# Design review: a minibinder for a Ciona savignyi macro domain

The target is a macro domain-containing protein from the sea squirt Ciona savignyi, and the sequence used may be just one domain of it.

Target sequence: AVLNVYKDDITEHVCDAILNASNPELNLLPGGVSGSIQTKGGKSIQKEMHEITSKQGNLFAGDAVSTLSGSLHNCQVIIHAVGPRWHENSHSQNCKYLQSCISSAMEEAEKRKLSSVAIPAISCGVFGGQPGTCVPLIVETVLDYFKQHRGSSIVQV

Starting minibinder, 67 residues: SDFIIIDIYYDNKIIFDMLMSDDKTIEVSFKINGKDIKIIQDKDGKLYLYVDGKLVADDDGSVDIDN

Predicted complex (target, then binder):
Amino acid sequence: AVLNVYKDDITEHVCDAILNASNPELNLLPGGVSGSIQTKGGKSIQKEMHEITSKQGNLFAGDAVSTLSGSLHNCQVIIHAVGPRWHENSHSQNCKYLQSCISSAMEEAEKRKLSSVAIPAISCGVFGGQPGTCVPLIVETVLDYFKQHRGSSIVQV
Amino acid sequence: SDFIIIDIYYDNKIIFDMLMSDDKTIEVSFKINGKDIKIIQDKDGKLYLYVDGKLVADDDGSVDIDN
């Protein structure tokens, strides 16, 4: 396996889906991936998000839903994943909610038959999660997802 | 705004793609295929990539982690 680490503009990074670190209300806010989407994606993304909450109500920590990517040309889909606010729950429950929203996002990508998903550090920043806790948990959840959906064969990382 | 991109390729396919905010200092660790990965961004924005405690790249880099 080859590991690449580099810097890029998220609105130019080519992938099938980008995860947005979303709140339960599905409102794009300034900053992070959400702010980049708000700035460059056009108004249709927020409109579609609003239609979801109008039909279903607010999401919860651990949930994910998807929208088309509007004016972003580097991806087809935005997956809005709702991570926990770290101060609202026990550490153990926050870890479970974070794993849940990542798994839910992976399932959303599978339903849309997508080949790649770009994942930010969900729950970090204003949600209060520490990268030292959240990043390993996100990586582990993705790897466990692939193990469970590939049976006992080759593990790809 | 820029993000730090962490990609893992297997057989020329991306199998994992992670985005980190381009904050002034970052230190994160995780495991891939039994290897300990550490990525550090210092206050000047320079990136350091460690595999099993060994510095394998500074600034942007690409490394075969199975070696």
């Amino acid at each position: 396996a080859v590991l690449n680490v580099y810097k890029d503009d998220i609105t130019e990074h080519v992938c099938d889906a980008i995860l947005n670190a979303s709140n339960p209300e599905l409102n794009l806010l300034p900053g992070g991936v959400s702010g980049s989407i708000q700035t460059k994606g056009g108004k249709s993304i927020q409109k579609e998000m609003h239609e979801i909450t109008s039909k279903q109500g607010n999401l919860f920590a651990g949930d994910a839903v998807s929208t088309l990517s509007g004016s972003l040309h580097n991806c087809q889909v935005i997956i809005h994943a709702v991570g926990p606010r770290w101060h609202e729950n026990s550490h153990s429950q926050n870890c479970k909610y974070l794993q849940s929203c990542i798994s839910s996002a992976m399932e959303e990508a599978e339903k849309r038959k997508l080949s790649s998903v770009a994942i930010p550090a969900i729950s970090c920043g204003v949600f209060g999660g520490q990268p030292g806790t959240c990043v390993p948990l996100i990586v582990e959840t993705v790897l466990d997802y692939f193990k469970q959906h590939r049976g006992s064969s080759i593990v790809q990382v | 705004s820029d993000f730090i991109i962490i990609d893992i390729y297997y057989d020329n396919k991306i199998i994992f793609d992670m985005l980190m905010s381009d904050d002034k200092t970052i230190e994160v660790s995780f495991k891939i295929n039994g290897k300990d990965i550490k990525i550090i961004q210092d206050k000047d924005g320079k990136l350091y990539l460690y595999v099993d405690g060994k510095l394998v790249a500074d600034d942007d880099g690409s490394v075969d982690i199975d070696n």

The site comprises the target's N-terminal strand (Val2 to Asp8), nearby His13, a strand around Ala118, and a hydrophobic helical face bearing Val135, Val139 and Val142. The binder pairs backbone to backbone with both strands.

All structures and outcomes here are a prediction model's view of the interface, not laboratory measurements. Each variant is built on and compared with the template, the best design so far. Substitutions always refer to the binder.

## Around the target's first strand

L47F+S62T is predicted to weaken binding. In the template, Leu47 in binder strand 5 rests against the target's Lys7, and Ser62 in strand 7 hydrogen-bonds to its Asn4. The variant cannot be placed reliably on the target. Both side chains grow, so crowding is possible, but neither can be singled out.

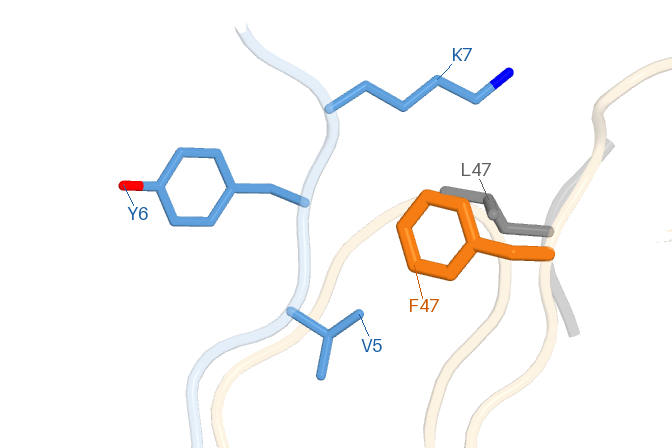
L47F near the target's Val5, Tyr6 and Lys7, with the old side chain gray, the new one orange and target residues blue. In every panel, a dashed line is a polar contact in that particular model; the text follows the consensus of the predictions, so the two can differ.

With D2N, the modelled interface improves, and this variant becomes the template. Asp2, in the binder's opening loop, only grazes the target's Asp8 and Asp9, whereas Asn2 settles against Asp8. Binder Asp7 and Tyr9 also gain contact with the target's Asn4 and Val2, respectively. Removing a negative charge beside these carboxylates probably relieves repulsion.

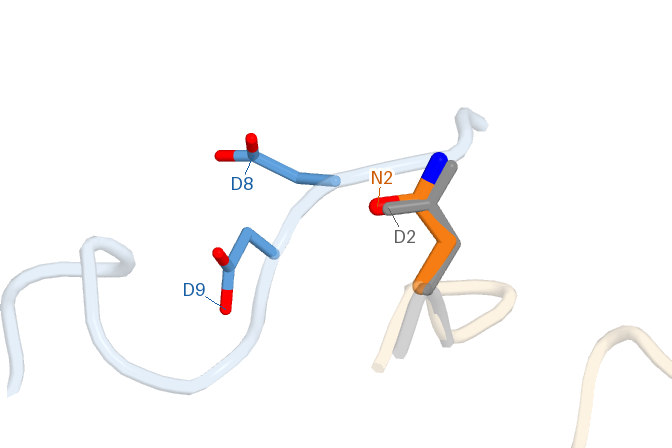
D2N beside the target's Asp8 and Asp9.

D22E+S62M ranks lower. Loop residue Asp22 forms a salt bridge with the target's Lys7, but the longer Glu22 finds no lasting partner. Met62 trades serine's hydrogen bond to the target's Asn4 for contact with Val2 and Asn4, and binder Val28 loses touch with the target's Pro131. Either lost polar interaction could matter.

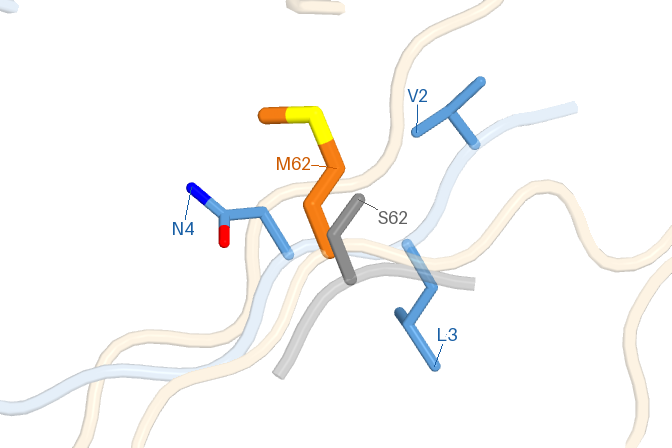
S62M alongside the target's Val2, Leu3 and Asn4.

S1A+D66S, which alters both ends of the binder, is predicted to diminish binding. Position 1 only brushes the target's Asp8 to Ile10 as either residue. Ser66 keeps aspartate's hydrogen bond to the backbone of the target's Ala1 and adds a backbone pairing, though it no longer nestles against that residue. These contacts offer no clear explanation.

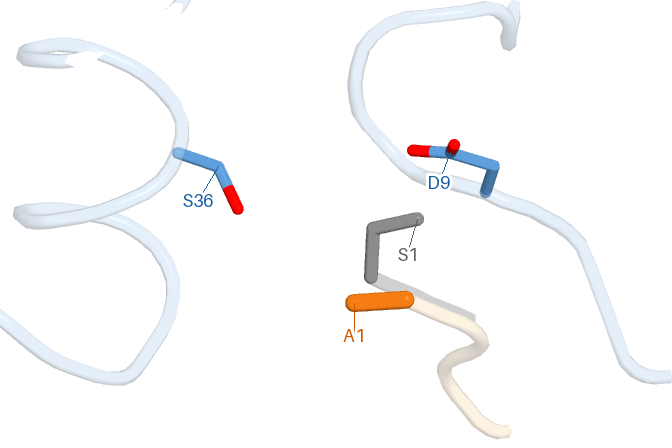
S1A with the target's Asp9 and Ser36.

The modelled interface deteriorates with I5W. Ile5, in binder strand 1, pairs with the backbone of the target's Tyr6 and touches Tyr6, Asp8 and His13. Tryptophan keeps all this, reaches Lys7, Ile10 and Ala118, and hydrogen-bonds to the Asp8 backbone. The large ring may strain the fit despite its wider reach.

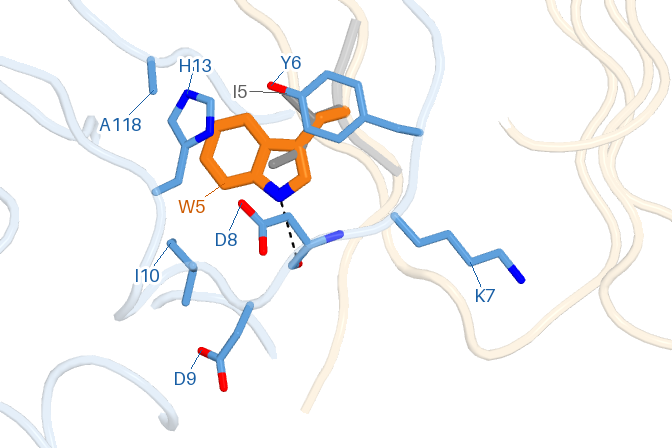
I5W among the target's Tyr6, Lys7, Asp8, Ile10, His13 and Ala118.

V63L also ranks below the template. Either residue at this strand 7 position pairs with the backbone of the target's Leu3. Elsewhere, binder Phe16 gains the target's Ile119 while binder Met18 loses its Val135. Valine's stronger preference for β-strands may account for the difference.

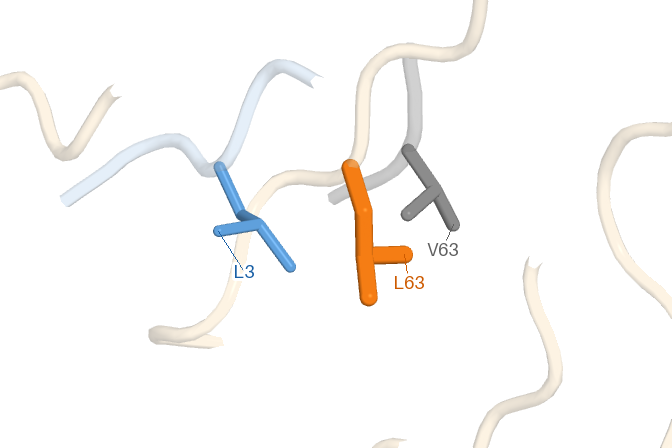
V63L next to the target's Leu3.

## Beside the target's Ala118 strand

F16M is predicted to be damaging. Phe16, in binder strand 2, lies against Val139 and Val142 of the target helix. Methionine retains both and also touches Ile119, so a rigid aromatic ring may simply fill this hydrophobic space better than a flexible chain.

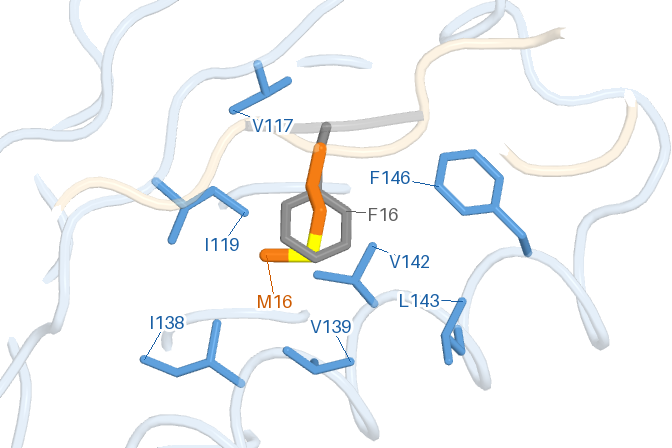
F16M amid the target's Val117, Ile119, Val139, Val142 and neighboring residues.

D17A is predicted to strengthen binding and is carried forward. Asp17, also in strand 2, hydrogen-bonds to the target's His13. Alanine gives that up but keeps the backbone pairing with Val117 and Ile119 and the contact with Ala118, while binder Asp7 picks up a hydrogen bond to His13. A methyl group probably suits this spot better than a carboxylate, which is costly to bury.

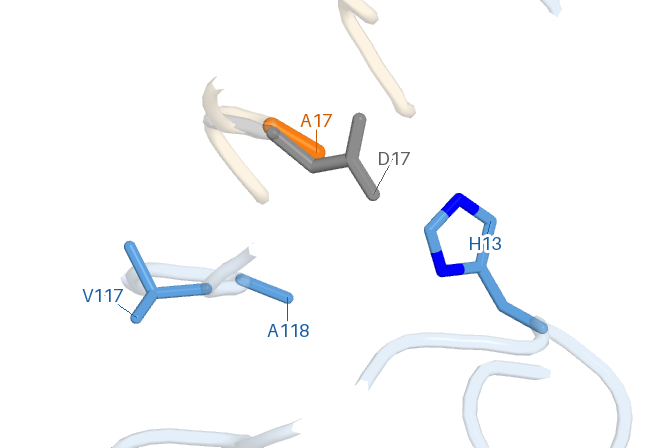
D17A by the target's His13, Val117 and Ala118.

## Near the target's Leu3 and Val5

I6R ranks far lower. Ile6, in binder strand 1, sits against the target's Val5, and with arginine the model settles on no dependable binding arrangement. A long, charged side chain is probably hard to accommodate in these nonpolar surroundings.

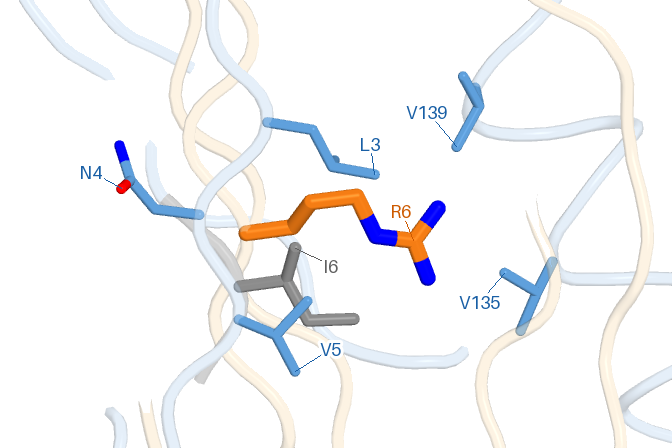
I6R with the target's Leu3, Asn4, Val5, Val135 and Val139.

For K31W+L47D, the modelled interface deteriorates sharply. Lys31 in binder strand 3 has only marginal contact with the target's Val139 and Leu143, while Leu47 lies against its Lys7. The variant's placement is too uncertain to read contacts from. Aspartate might seem a natural partner for lysine, but it removes a hydrophobic side chain, and the added tryptophan could equally be responsible.

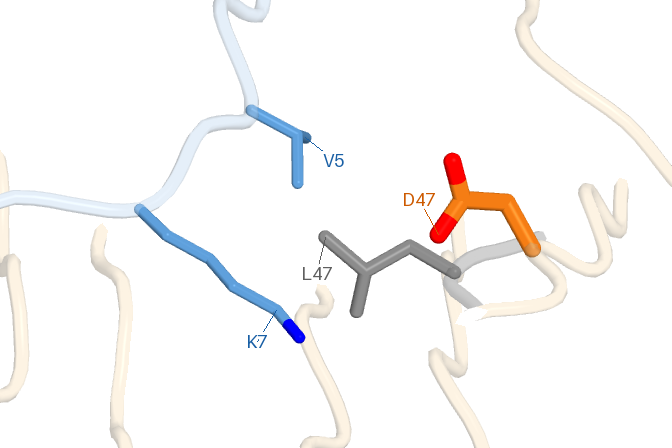
L47D near the target's Val5 and Lys7, with the variant overlaid on the earlier design's pose.

L49I is predicted to weaken binding. Both isomers touch the target's Val5 from binder strand 5. With isoleucine, however, binder Phe30 loses the target's Val135, Ile37 loses its Leu3, and Asp7 loses the hydrogen bond to its His13. Branching closer to the backbone may shift the surrounding side chains.

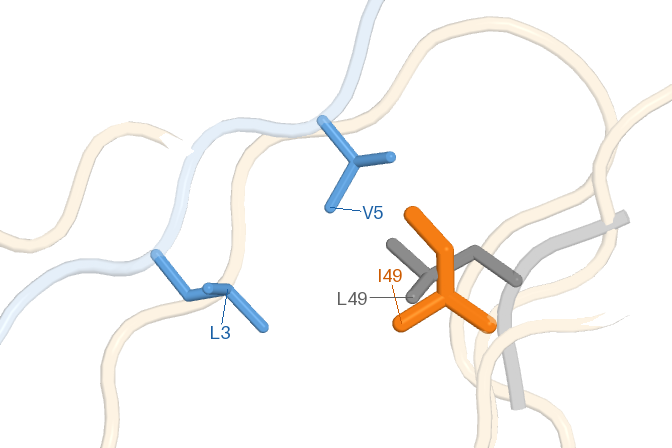
L49I facing the target's Leu3 and Val5.

## The His13 region and the helical face

I14K+M18I is predicted to boost binding greatly, and it becomes the template. In binder strand 2, Ile14 hardly reaches the target's Ser115 and Ser116, whereas Lys14 hydrogen-bonds to His13 and the Val14 backbone. Met18 touches the target's Ile119, Val135, Ile138 and Val139; Ile18 keeps only Val139, while binder Phe16 gains the target's Leu143. The new polar anchor and a strand-favoring isoleucine may both help, but their contributions cannot be separated.

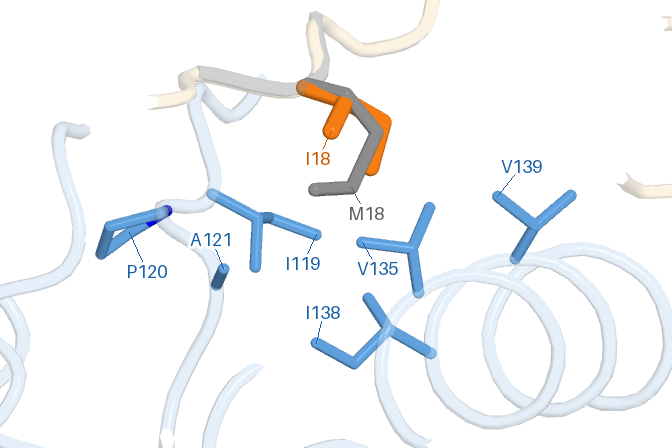
M18I with the target's Ile119, Val135, Ile138 and Val139.

D7N+I32L is predicted to be severely damaging. In binder strand 1, Asn7 keeps aspartate's backbone pairing with the target's Asn4 and its hydrogen bond to Tyr6. It adds a hydrogen bond to Asn4 but no longer lies against Tyr6. In strand 3, Leu32 contacts the target's Leu143, which Ile32 only skims. Binder Ile15 loses its backbone pairing with the target's Val117, which may matter more than these gains, though either substitution could cause it.

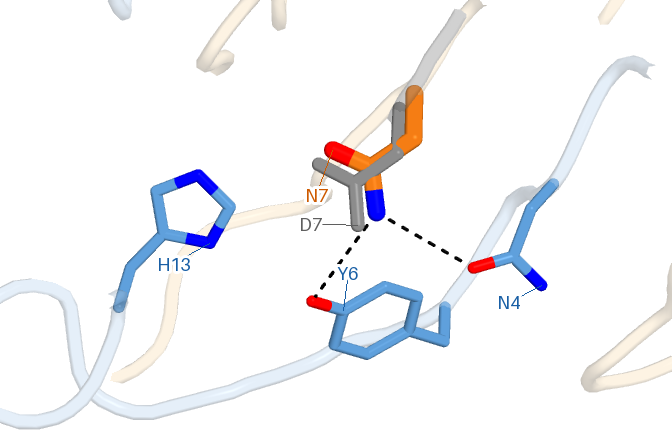
D7N near the target's Asn4, Tyr6 and His13.

F30Y ranks lower than the template. From binder strand 3, either ring covers the target's Val135, Pro136 and Val139. The contacts do not distinguish them, but the added hydroxyl may be poorly satisfied on this nonpolar face.

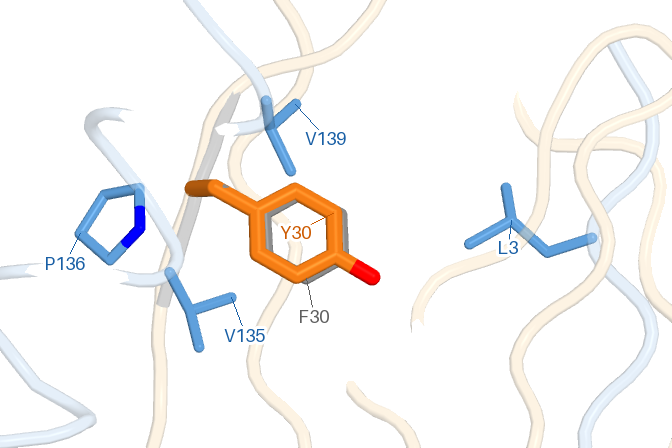
F30Y against the target's Val135, Pro136 and Val139, with Leu3 also drawn.

## Along the paired strands

Predicted binding weakens markedly with I4E+I37F. In the template, Ile4 in binder strand 1 contacts the target's Lys7, and Ile37 in strand 4 contacts its Leu3. No trustworthy arrangement emerges for the variant. Either a new charge or a bulkier ring could disturb these hydrophobic positions.

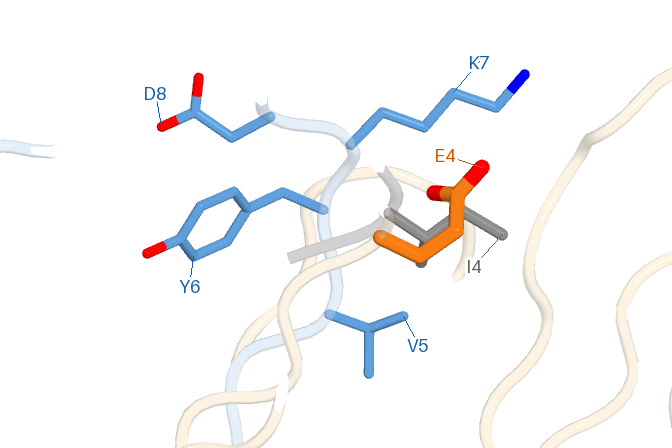
I4E beside the target's Val5, Tyr6, Lys7 and Asp8.

A17L is predicted to diminish binding substantially. Leucine loses alanine's backbone pairing with the target's Val117 and Ile119 and its contact with Ala118, touching Val139 instead. Binder Lys14 loses its hydrogen bond to the target's His13, while binder Lys13 now meets the target's Phe146 and Val155. Strand 2 appears displaced. Since alanine outranks both aspartate and leucine, small size seems to be what this position needs.

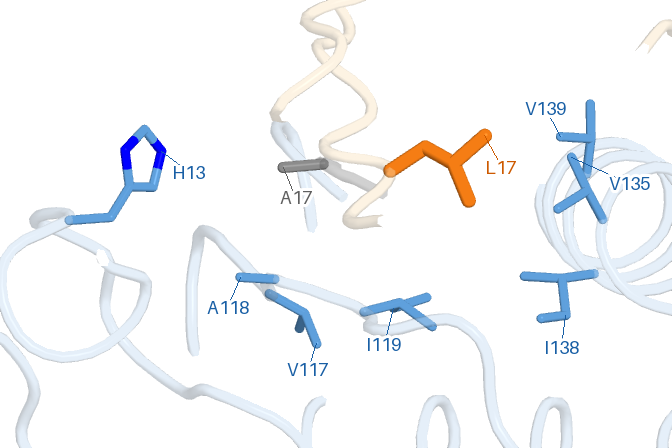
A17L with the target's His13, Val117, Ala118, Ile119 and Val139.

I4V is predicted to be tolerated, ranking about level with the template, which stays in place. Valine keeps isoleucine's contact with the target's Lys7, suggesting that a smaller β-branched hydrophobic residue is enough here.

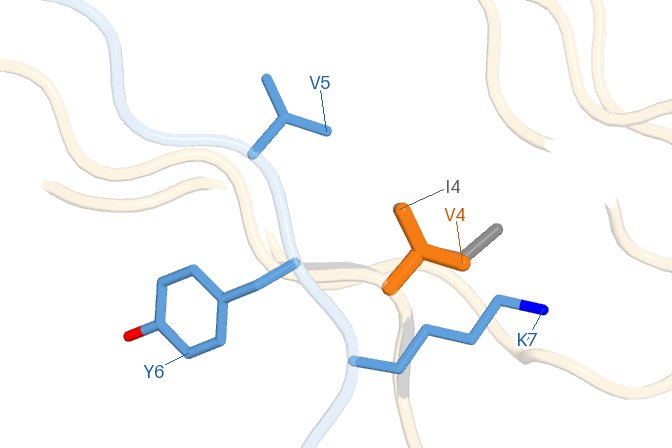
I4V near the target's Val5, Tyr6 and Lys7.

L19V leaves the ranking essentially unchanged and is not adopted. In binder strand 2, valine preserves leucine's backbone pairing with the target's Ile119 and Ala121 and its contacts with Ile10 and Ile119. It no longer reaches Ala118 or Pro120, so those contacts appear dispensable.

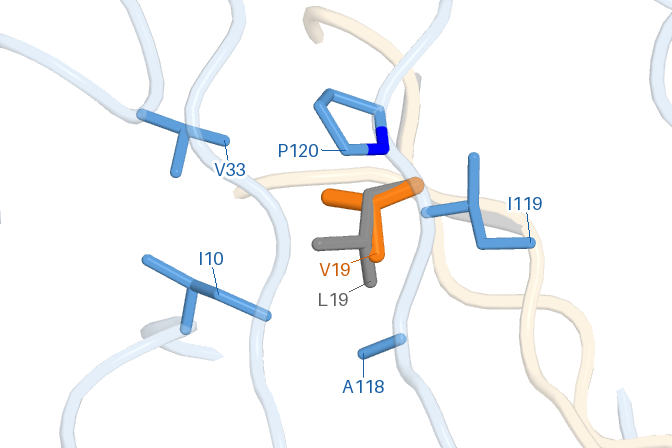
L19V among the target's Ile10, Val33, Ala118, Ile119 and Pro120.

## What the target wants from a binder

The best design carries D2N+I14K+D17A+M18I. It ranks far above the starting design, and its interface is predicted with confidence.

Its sequence: SNFIIIDIYYDNKKIFAILMSDDKTIEVSFKINGKDIKIIQDKDGKLYLYVDGKLVADDDGSVDIDN

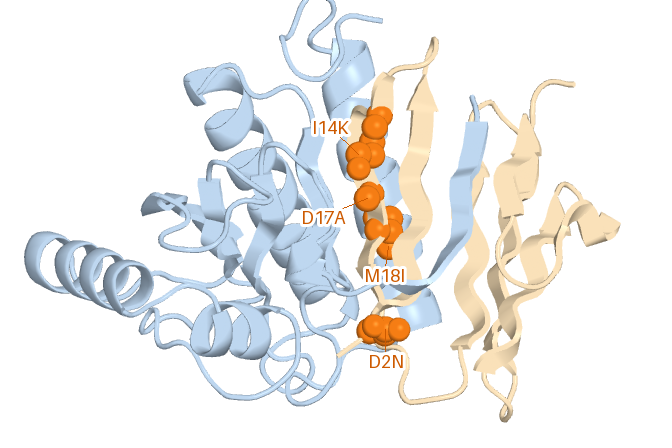
The whole final complex, with the target pale blue, the binder pale orange and side chains that differ from the start as orange spheres.

The predictions favor a binder that preserves backbone pairing with both target strands. Binder positions 3, 5, 7 and 9, together with 61, 63 and 65, pair along the target's Ala1 to Asp8. Positions 15, 17 and 19 pair along its Val117 to Ala121.

Among side chains, the models prefer neutral asparagine at binder position 2, beside the target's aspartates, and small alanine at 17, against its Ala118. Lys14, reaching the target's His13, and Ile18, against its Val139, are favored as a pair. Phenylalanines at 16 and 30 suit the hydrophobic helix, while Ile5, Ile6, Leu49 and Val63 each outrank the alternative tried along the target's first strand. Positions 4 and 19 accept valine.

The target's Lys7 is held by binder Asp22, Gln41 and Leu47, and its Tyr6 by Asp7. Keeping these is prudent, although Gln41 is untested and the others change only in combinations.

The predictions argue against bulk at positions 5 and 17, a charge among the nonpolar residues around position 6, and a hydroxyl on the ring at 30. Added contacts alone are a poor guide: several variants reach more of the target and still rank lower.